# Mutating a minibinder against a putative bacterial nucleic acid-binding protein

The starting design is a 78-residue helical minibinder that lays its second and third helices against a mostly helical face of the target, a putative nucleic acid-binding protein from bacteria.

Target: MNIIVDTSIVLAVALEEPEKTAIVEHTSGADISAPEVLTFEIGNALSAMCRRRQLSPEQVLAVHTVTQQIPIRLLSIDITGALNIALKFNIYAYDAYFLECAHTHGHPLMTLDRRMREVAAEMGIEVLE

Starting binder: QQTKEEAKRIFDSLKEIAVLLFGGDEKQAKKFLSAILTLYKFNGKFSFEAIEALLIIMGKNPEKLKKAREALKELRKQ

Predicted complex (target, then binder):
Amino acid sequence: MNIIVDTSIVLAVALEEPEKTAIVEHTSGADISAPEVLTFEIGNALSAMCRRRQLSPEQVLAVHTVTQQIPIRLLSIDITGALNIALKFNIYAYDAYFLECAHTHGHPLMTLDRRMREVAAEMGIEVLE
Amino acid sequence: QQTKEEAKRIFDSLKEIAVLLFGGDEKQAKKFLSAILTLYKFNGKFSFEAIEALLIIMGKNPEKLKKAREALKELRKQ
């Protein structure tokens, strides 16, 4: 079973958020995939956390190291397809990249973002809790 | 790369390192060890780089963190 994860899932695992237990349960024995842009989105999120003083500079680098230990297959995406999703549903392109990836590859999506779950359901993408 | 016997030895040593970092805070020590086991399940091995990163993420006391990182460095040499 292949599962598309977004940045919220990866960071929840790396930061030991309360949601980690359910995530690990659902990803046990699954192949984890994400669009290639995940790597840049993790960087953006970690930089923002440091700027908000949620993480020290050393901790930013440490969290990144932990995210690299999660075996994630990086998939190409159709940027035009993703932009069409973003415009249709009035969401940011970065969220749309994950939705396009899940839709094009026919894989269920796991995300902590309520709006992404709503759009996925409207697109007929299976959403894991 | 790592045998099951080697992995057990490493994990037993990590319990000691958790005591160095967290002292009597059993909740944090369990959280640390659980995080390491999760990564072990993903990769089939313990990564010393990932273990050190978790020490940095979770370590609040600089002196204890330094001792825990030194202990991890010695474990890695084995």

On binder helix 2, Leu39 rests on the target's Val66 and Gln69, and Phe42 on its Ile70 and Pro71. On helix 3, Ala53, Leu54, Ile56 and Ile57 cover the target helix from Glu58 to Val66. The binder's Arg69 adds a salt bridge to target Glu58.

All structures and outcomes here are computed, with none measured in an experiment. Each variant is built on, and compared with, the best design so far, called the baseline.

## K31H/F42I/A50V

From what the model says, K31H/F42I/A50V likely diminishes binding greatly. No reliable pose emerges. The three positions originally touch target Glu16, Ile70/Pro71 and Gln69 respectively, and their effects cannot be separated.

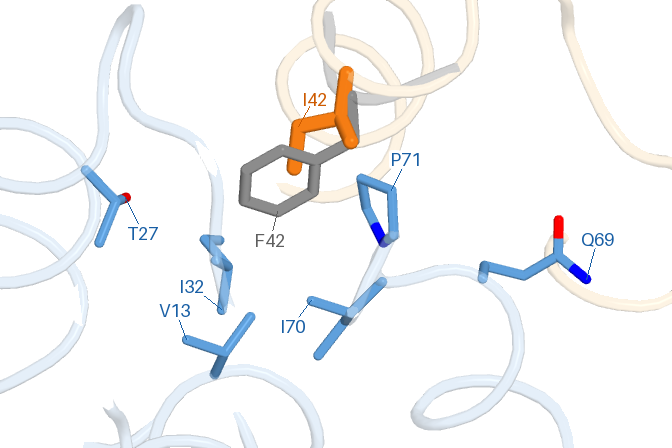
F42I overlaid on the earlier pose near target Ile70 and Pro71, with the old side chain gray, the new one orange and target residues blue. The close-ups each come from a single predicted structure, whose polar contacts are dashed; the discussion ignores those that don't recur across predictions.

## F42Y

Introduced into the binder, F42Y gives a much lower predicted affinity. The binder docks differently, and Tyr42 has no lasting contact where phenylalanine met target Ile70 and Pro71.

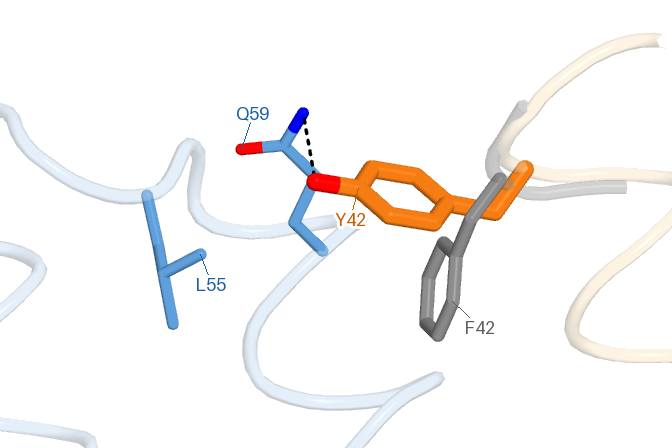
F42Y near target Leu55 and Gln59, with the old binder overlaid on the new pose.

## I56F

The I56F variant is predicted to bind far less tightly than the baseline. Isoleucine fits against target Glu58, Gln59 and Ala62, while phenylalanine yields no dependable pose. The rigid ring may be too bulky here.

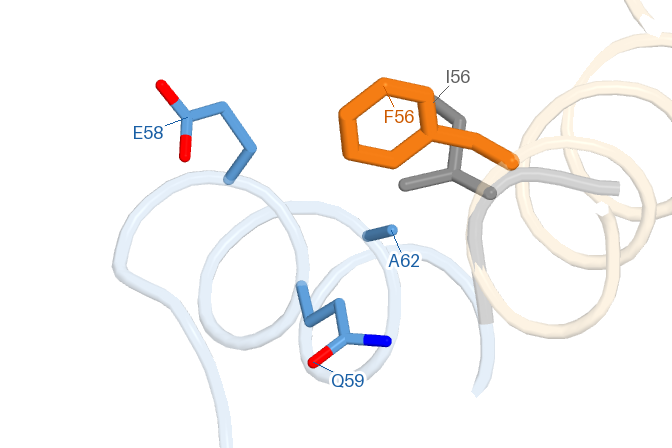
I56F beside target Glu58, Gln59 and Ala62.

## E5A/F42Y/E49D

The model suggests that E5A/F42Y/E49D enhances binding, and all three mutations enter the baseline. Tyr42 keeps the contacts with target Ile70 and Pro71, reaches Thr27 and Ser28, and hydrogen-bonds to Thr27, as its added hydroxyl allows. Binder Lys31 loses its hydrogen bond to the backbone of target Glu16.

Since F42Y alone fares badly, the combination seems to matter. The contacts don't show why: binder position 5 stays off the interface, and position 49 only grazes target Thr65 before and after.

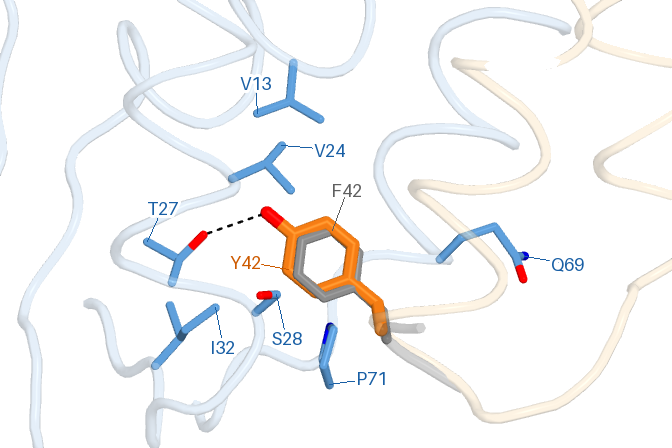
F42Y among target Val24, Thr27, Ser28 and Pro71.

## L54F

With L54F, predicted affinity falls sharply. Leucine rests on target Val66, and phenylalanine reaches Val13 and Ile70 as well, but in a different pose. The ring probably cannot fit without displacing the binder.

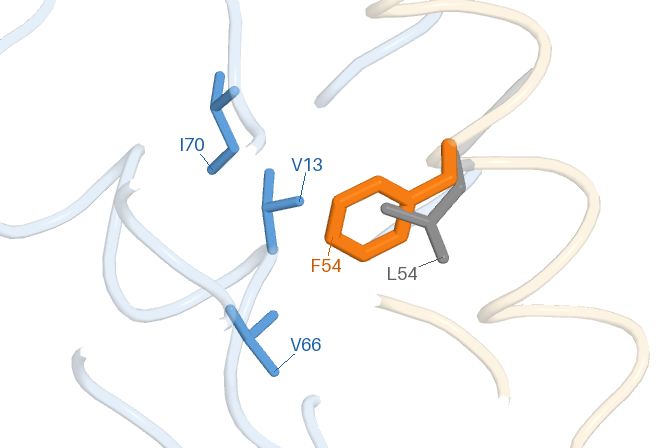
L54F near target Val13, Val66 and Ile70, with the old binder overlaid on the new pose.

## Y42H/R69M

The Y42H/R69M complex is modelled as much weaker than the baseline, with no trustworthy pose. Histidine is shorter than the tyrosine that reaches target Thr27, and methionine lacks the charge to pair with target Glu58. Either could be responsible.

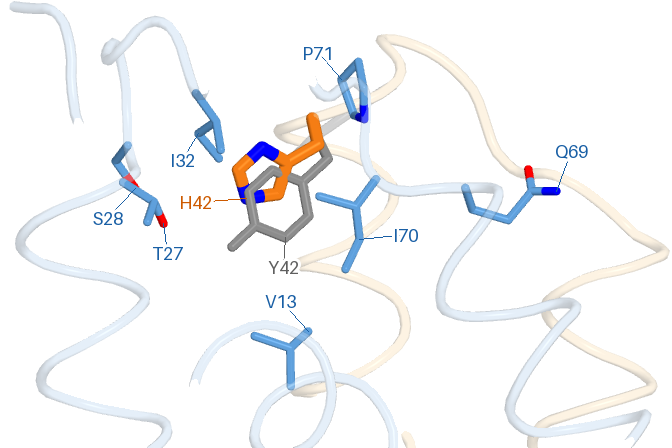
Y42H near target Thr27, Ser28, Ile70 and Pro71.

## L39M

According to the model, L39M likely diminishes binding. Met39 keeps leucine's contact with target Gln69 but loses Val66, and binder Tyr42 stops packing against target Thr27 and Ser28. New contacts from binder Asn43 to target Gln69 and binder Ile57 to target Val66 apparently don't compensate. Branched leucine may seat this helix better than flexible methionine.

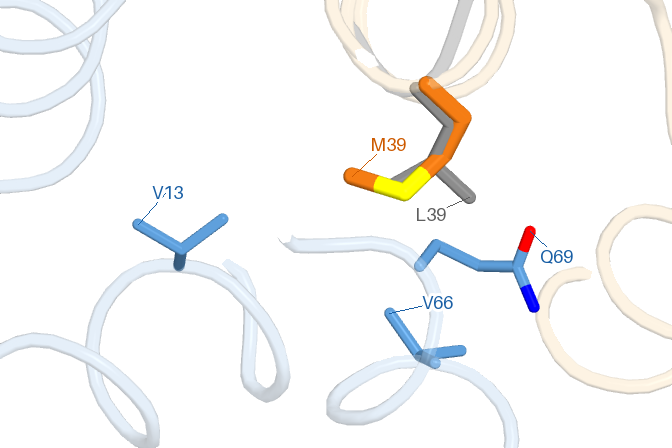
L39M beside target Val13, Val66 and Gln69.

## L39S/D49W/I56Q

Together, L39S/D49W/I56Q severely compromise predicted affinity. The model finds no convincing pose. Two hydrophobic residues, facing target Val66 and Ala62, turn polar while a large ring arrives near target Thr65, so there are several possible causes.

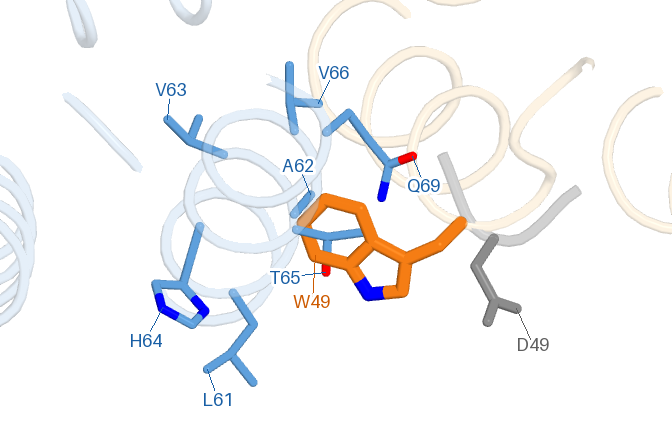
D49W overlaid on the earlier pose near target Ala62, Thr65 and Gln69.

## S47P/L54F/I56M

The S47P/L54F/I56M variant is expected to bind far more weakly than the baseline, and its placement is uncertain. L54F is already unfavorable alone. Any further cost from stiffening the loop near target Gln69, or replacing the isoleucine on target Ala62, is unresolved.

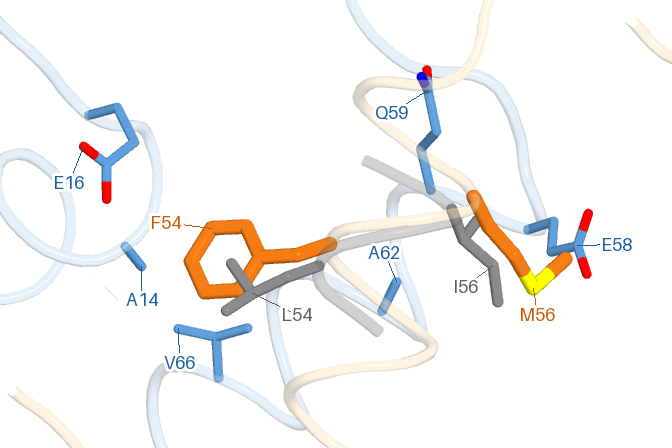
I56M and L54F overlaid on the earlier pose near target Glu58, Gln59, Ala62 and Val66.

## I56W

In the model, I56W greatly diminishes binding. Despite its size, tryptophan only brushes target Gln59 and Ala62, and the salt bridge from binder Arg69 to target Glu58 disappears. As with phenylalanine, the site seems unable to seat an aromatic ring.

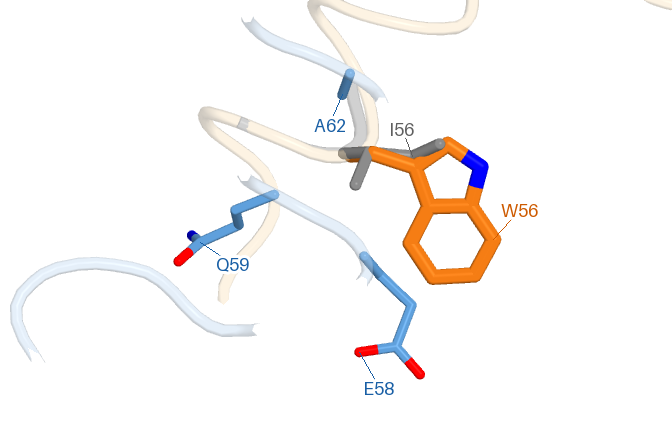
I56W beside target Glu58, Gln59 and Ala62.

## D49Y

Introducing D49Y gives a much poorer computed affinity. No reliable pose remains, although aspartate makes only a glancing contact with target Thr65. That contact doesn't explain so large an effect, but added bulk or lost negative charge might.

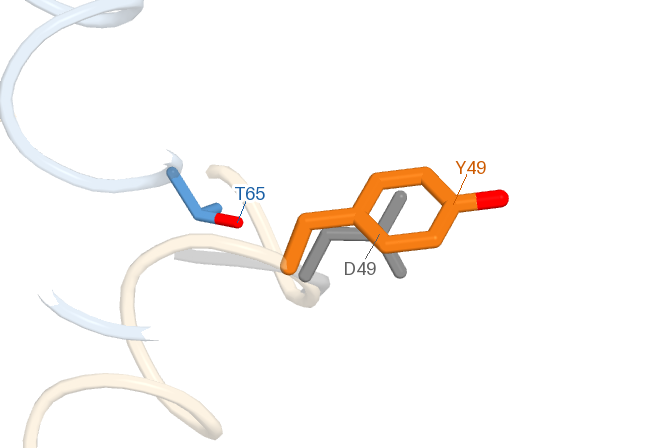
D49Y overlaid on the earlier pose beside target Thr65.

## G59A

The G59A variant is predicted to bind more tightly and becomes the baseline. Neither glycine nor alanine at this binder loop position makes steady contact with the target. Alanine restricts the backbone, so it may steady the loop following helix 3.

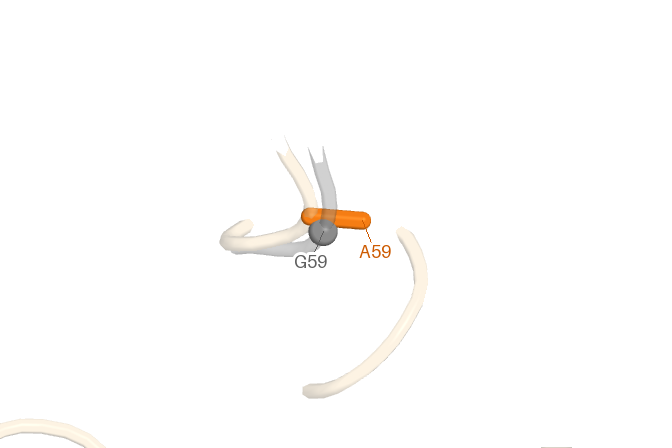
G59A, with no target residue near enough to draw.

## I56M/I57L

The model indicates that I56M/I57L weakens binding considerably. Met56 retains only target Glu58, letting go of Gln59 and Ala62. Leu57 still touches target Gln59, Ala62 and Val63, but without the backbone hydrogen bond to Gln59, and binder Lys41 leaves target Ser28. Hydrophobicity is preserved, so shape probably matters, though neither mutation is isolated.

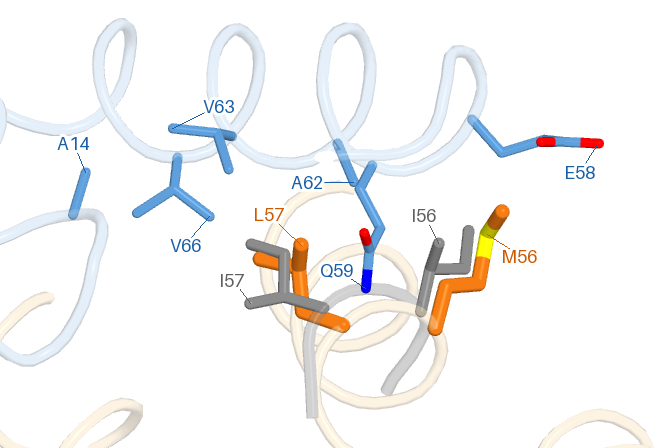
I57L and I56M against target Glu58, Gln59, Ala62 and Val63.

## A35V/Y42Q/R69P

With A35V/Y42Q/R69P, expected affinity drops steeply. The pose becomes unreliable. This set adds bulk near target Glu16 and Lys20, removes the ring from target Pro71, and replaces the partner of target Glu58 with a helix-breaking proline. Any of these could contribute.

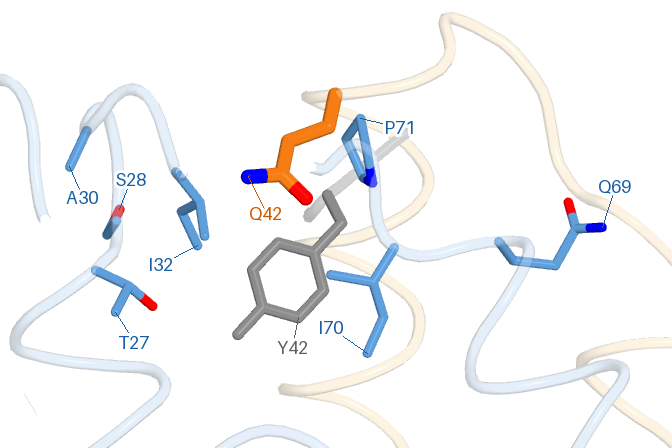
Y42Q near target Thr27, Ser28, Ile70 and Pro71.

## Y42K

The Y42K complex is computed to be far weaker than the baseline, with no credible pose. Tyrosine spans target Val24, Thr27, Ser28, Ile70 and Pro71. A flexible, charged lysine is probably a poor substitute for its flat ring and hydroxyl.

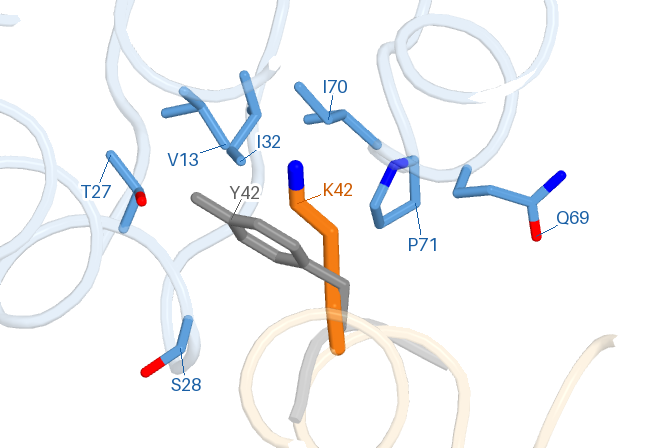
Y42K overlaid on the earlier pose near target Thr27, Ser28, Ile70 and Pro71.

## S47A/L54I/I57R

Going by the model, S47A/L54I/I57R greatly diminishes binding. Ala47, like serine, skims target Gln69, and Ile54 loosens the contact with target Val66. Arg57 keeps target Val63 and the backbone bond to Gln59 but trades Ala62 for Leu55. Binder Lys41 and Ile56 also lose their packing on target Ser28 and Gln59 respectively. A charge on this hydrophobic patch is a plausible but unproven cause.

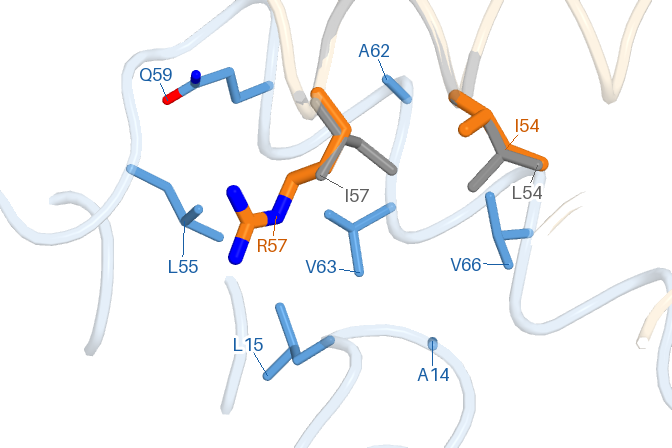
I57R and L54I near target Leu55, Ala62, Val63 and Val66.

## L54V

Introduced into the binder, L54V leaves predicted affinity about the same, and the baseline keeps leucine. The shorter valine only just reaches target Val66. Set beside L54F, this suggests the position tolerates a small gap better than extra bulk.

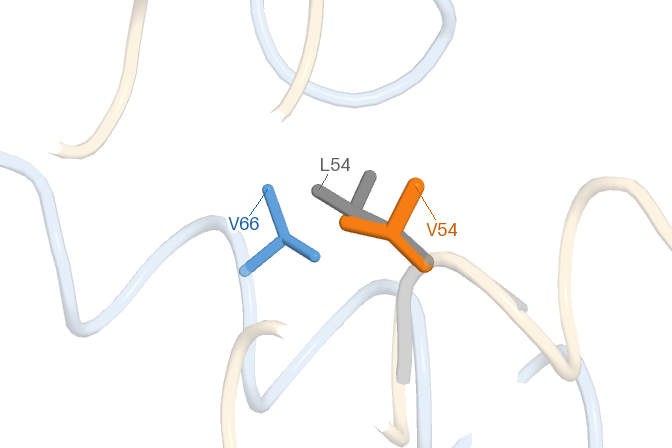
L54V beside target Val66.

## S34D/F46L

The S34D/F46L variant is predicted to bind more tightly than the baseline, and both mutations are kept. Ser34's hydrogen bond to target Lys20 goes, as does the contact between binder Lys41 and target Ser28, and neither Asp34 nor Leu46 touches the target steadily. The contacts don't explain the gain. Longer-range attraction between the aspartate and target Lys20 is possible, as is a better-settled loop.

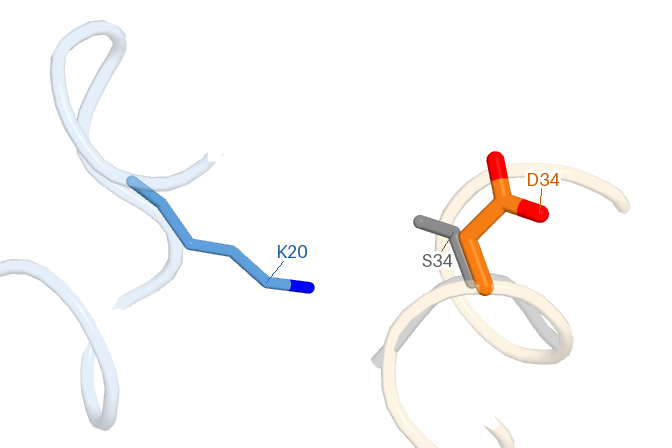
S34D near target Lys20.

## The resulting design

The best design overall carries E5A/S34D/F42Y/F46L/E49D/G59A. It has a confidently modelled interface and is predicted to bind far better than the start.

Final binder: QQTKAEAKRIFDSLKEIAVLLFGGDEKQAKKFLDAILTLYKYNGKLSFDAIEALLIIMAKNPEKLKKAREALKELRKQ

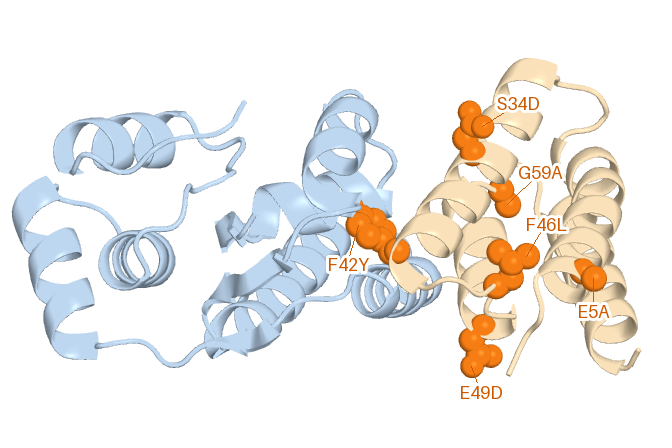
The whole final complex, with the target pale blue, the binder pale orange and side chains that differ from the start as orange spheres.

## What this target wants from a binder

The predictions favor aliphatic side chains along the target helix bearing Ala62, Val63 and Val66: isoleucine at binder positions 56 and 57, leucine at 39, and leucine or valine at 54. Small alanines at 50 and 53 complete that face.

At binder position 42 they favor tyrosine, covering target Val24, Thr27, Ser28, Ile70 and Pro71 and hydrogen-bonding to Thr27, although its advantage appears only once E5A/E49D accompanies it. Around this core, the best model keeps binder Arg69 paired with target Glu58, Asn43 bonded to the backbone of target Gln69, and Lys31 and Thr38 against target Glu16 and Lys20 respectively.

The predictions argue against aromatic rings at binder positions 49, 54 and 56, methionine at 39 and lysine at 42. They also favor some changes outside the contact surface, such as alanine at binder position 59, so the supporting loops deserve attention too.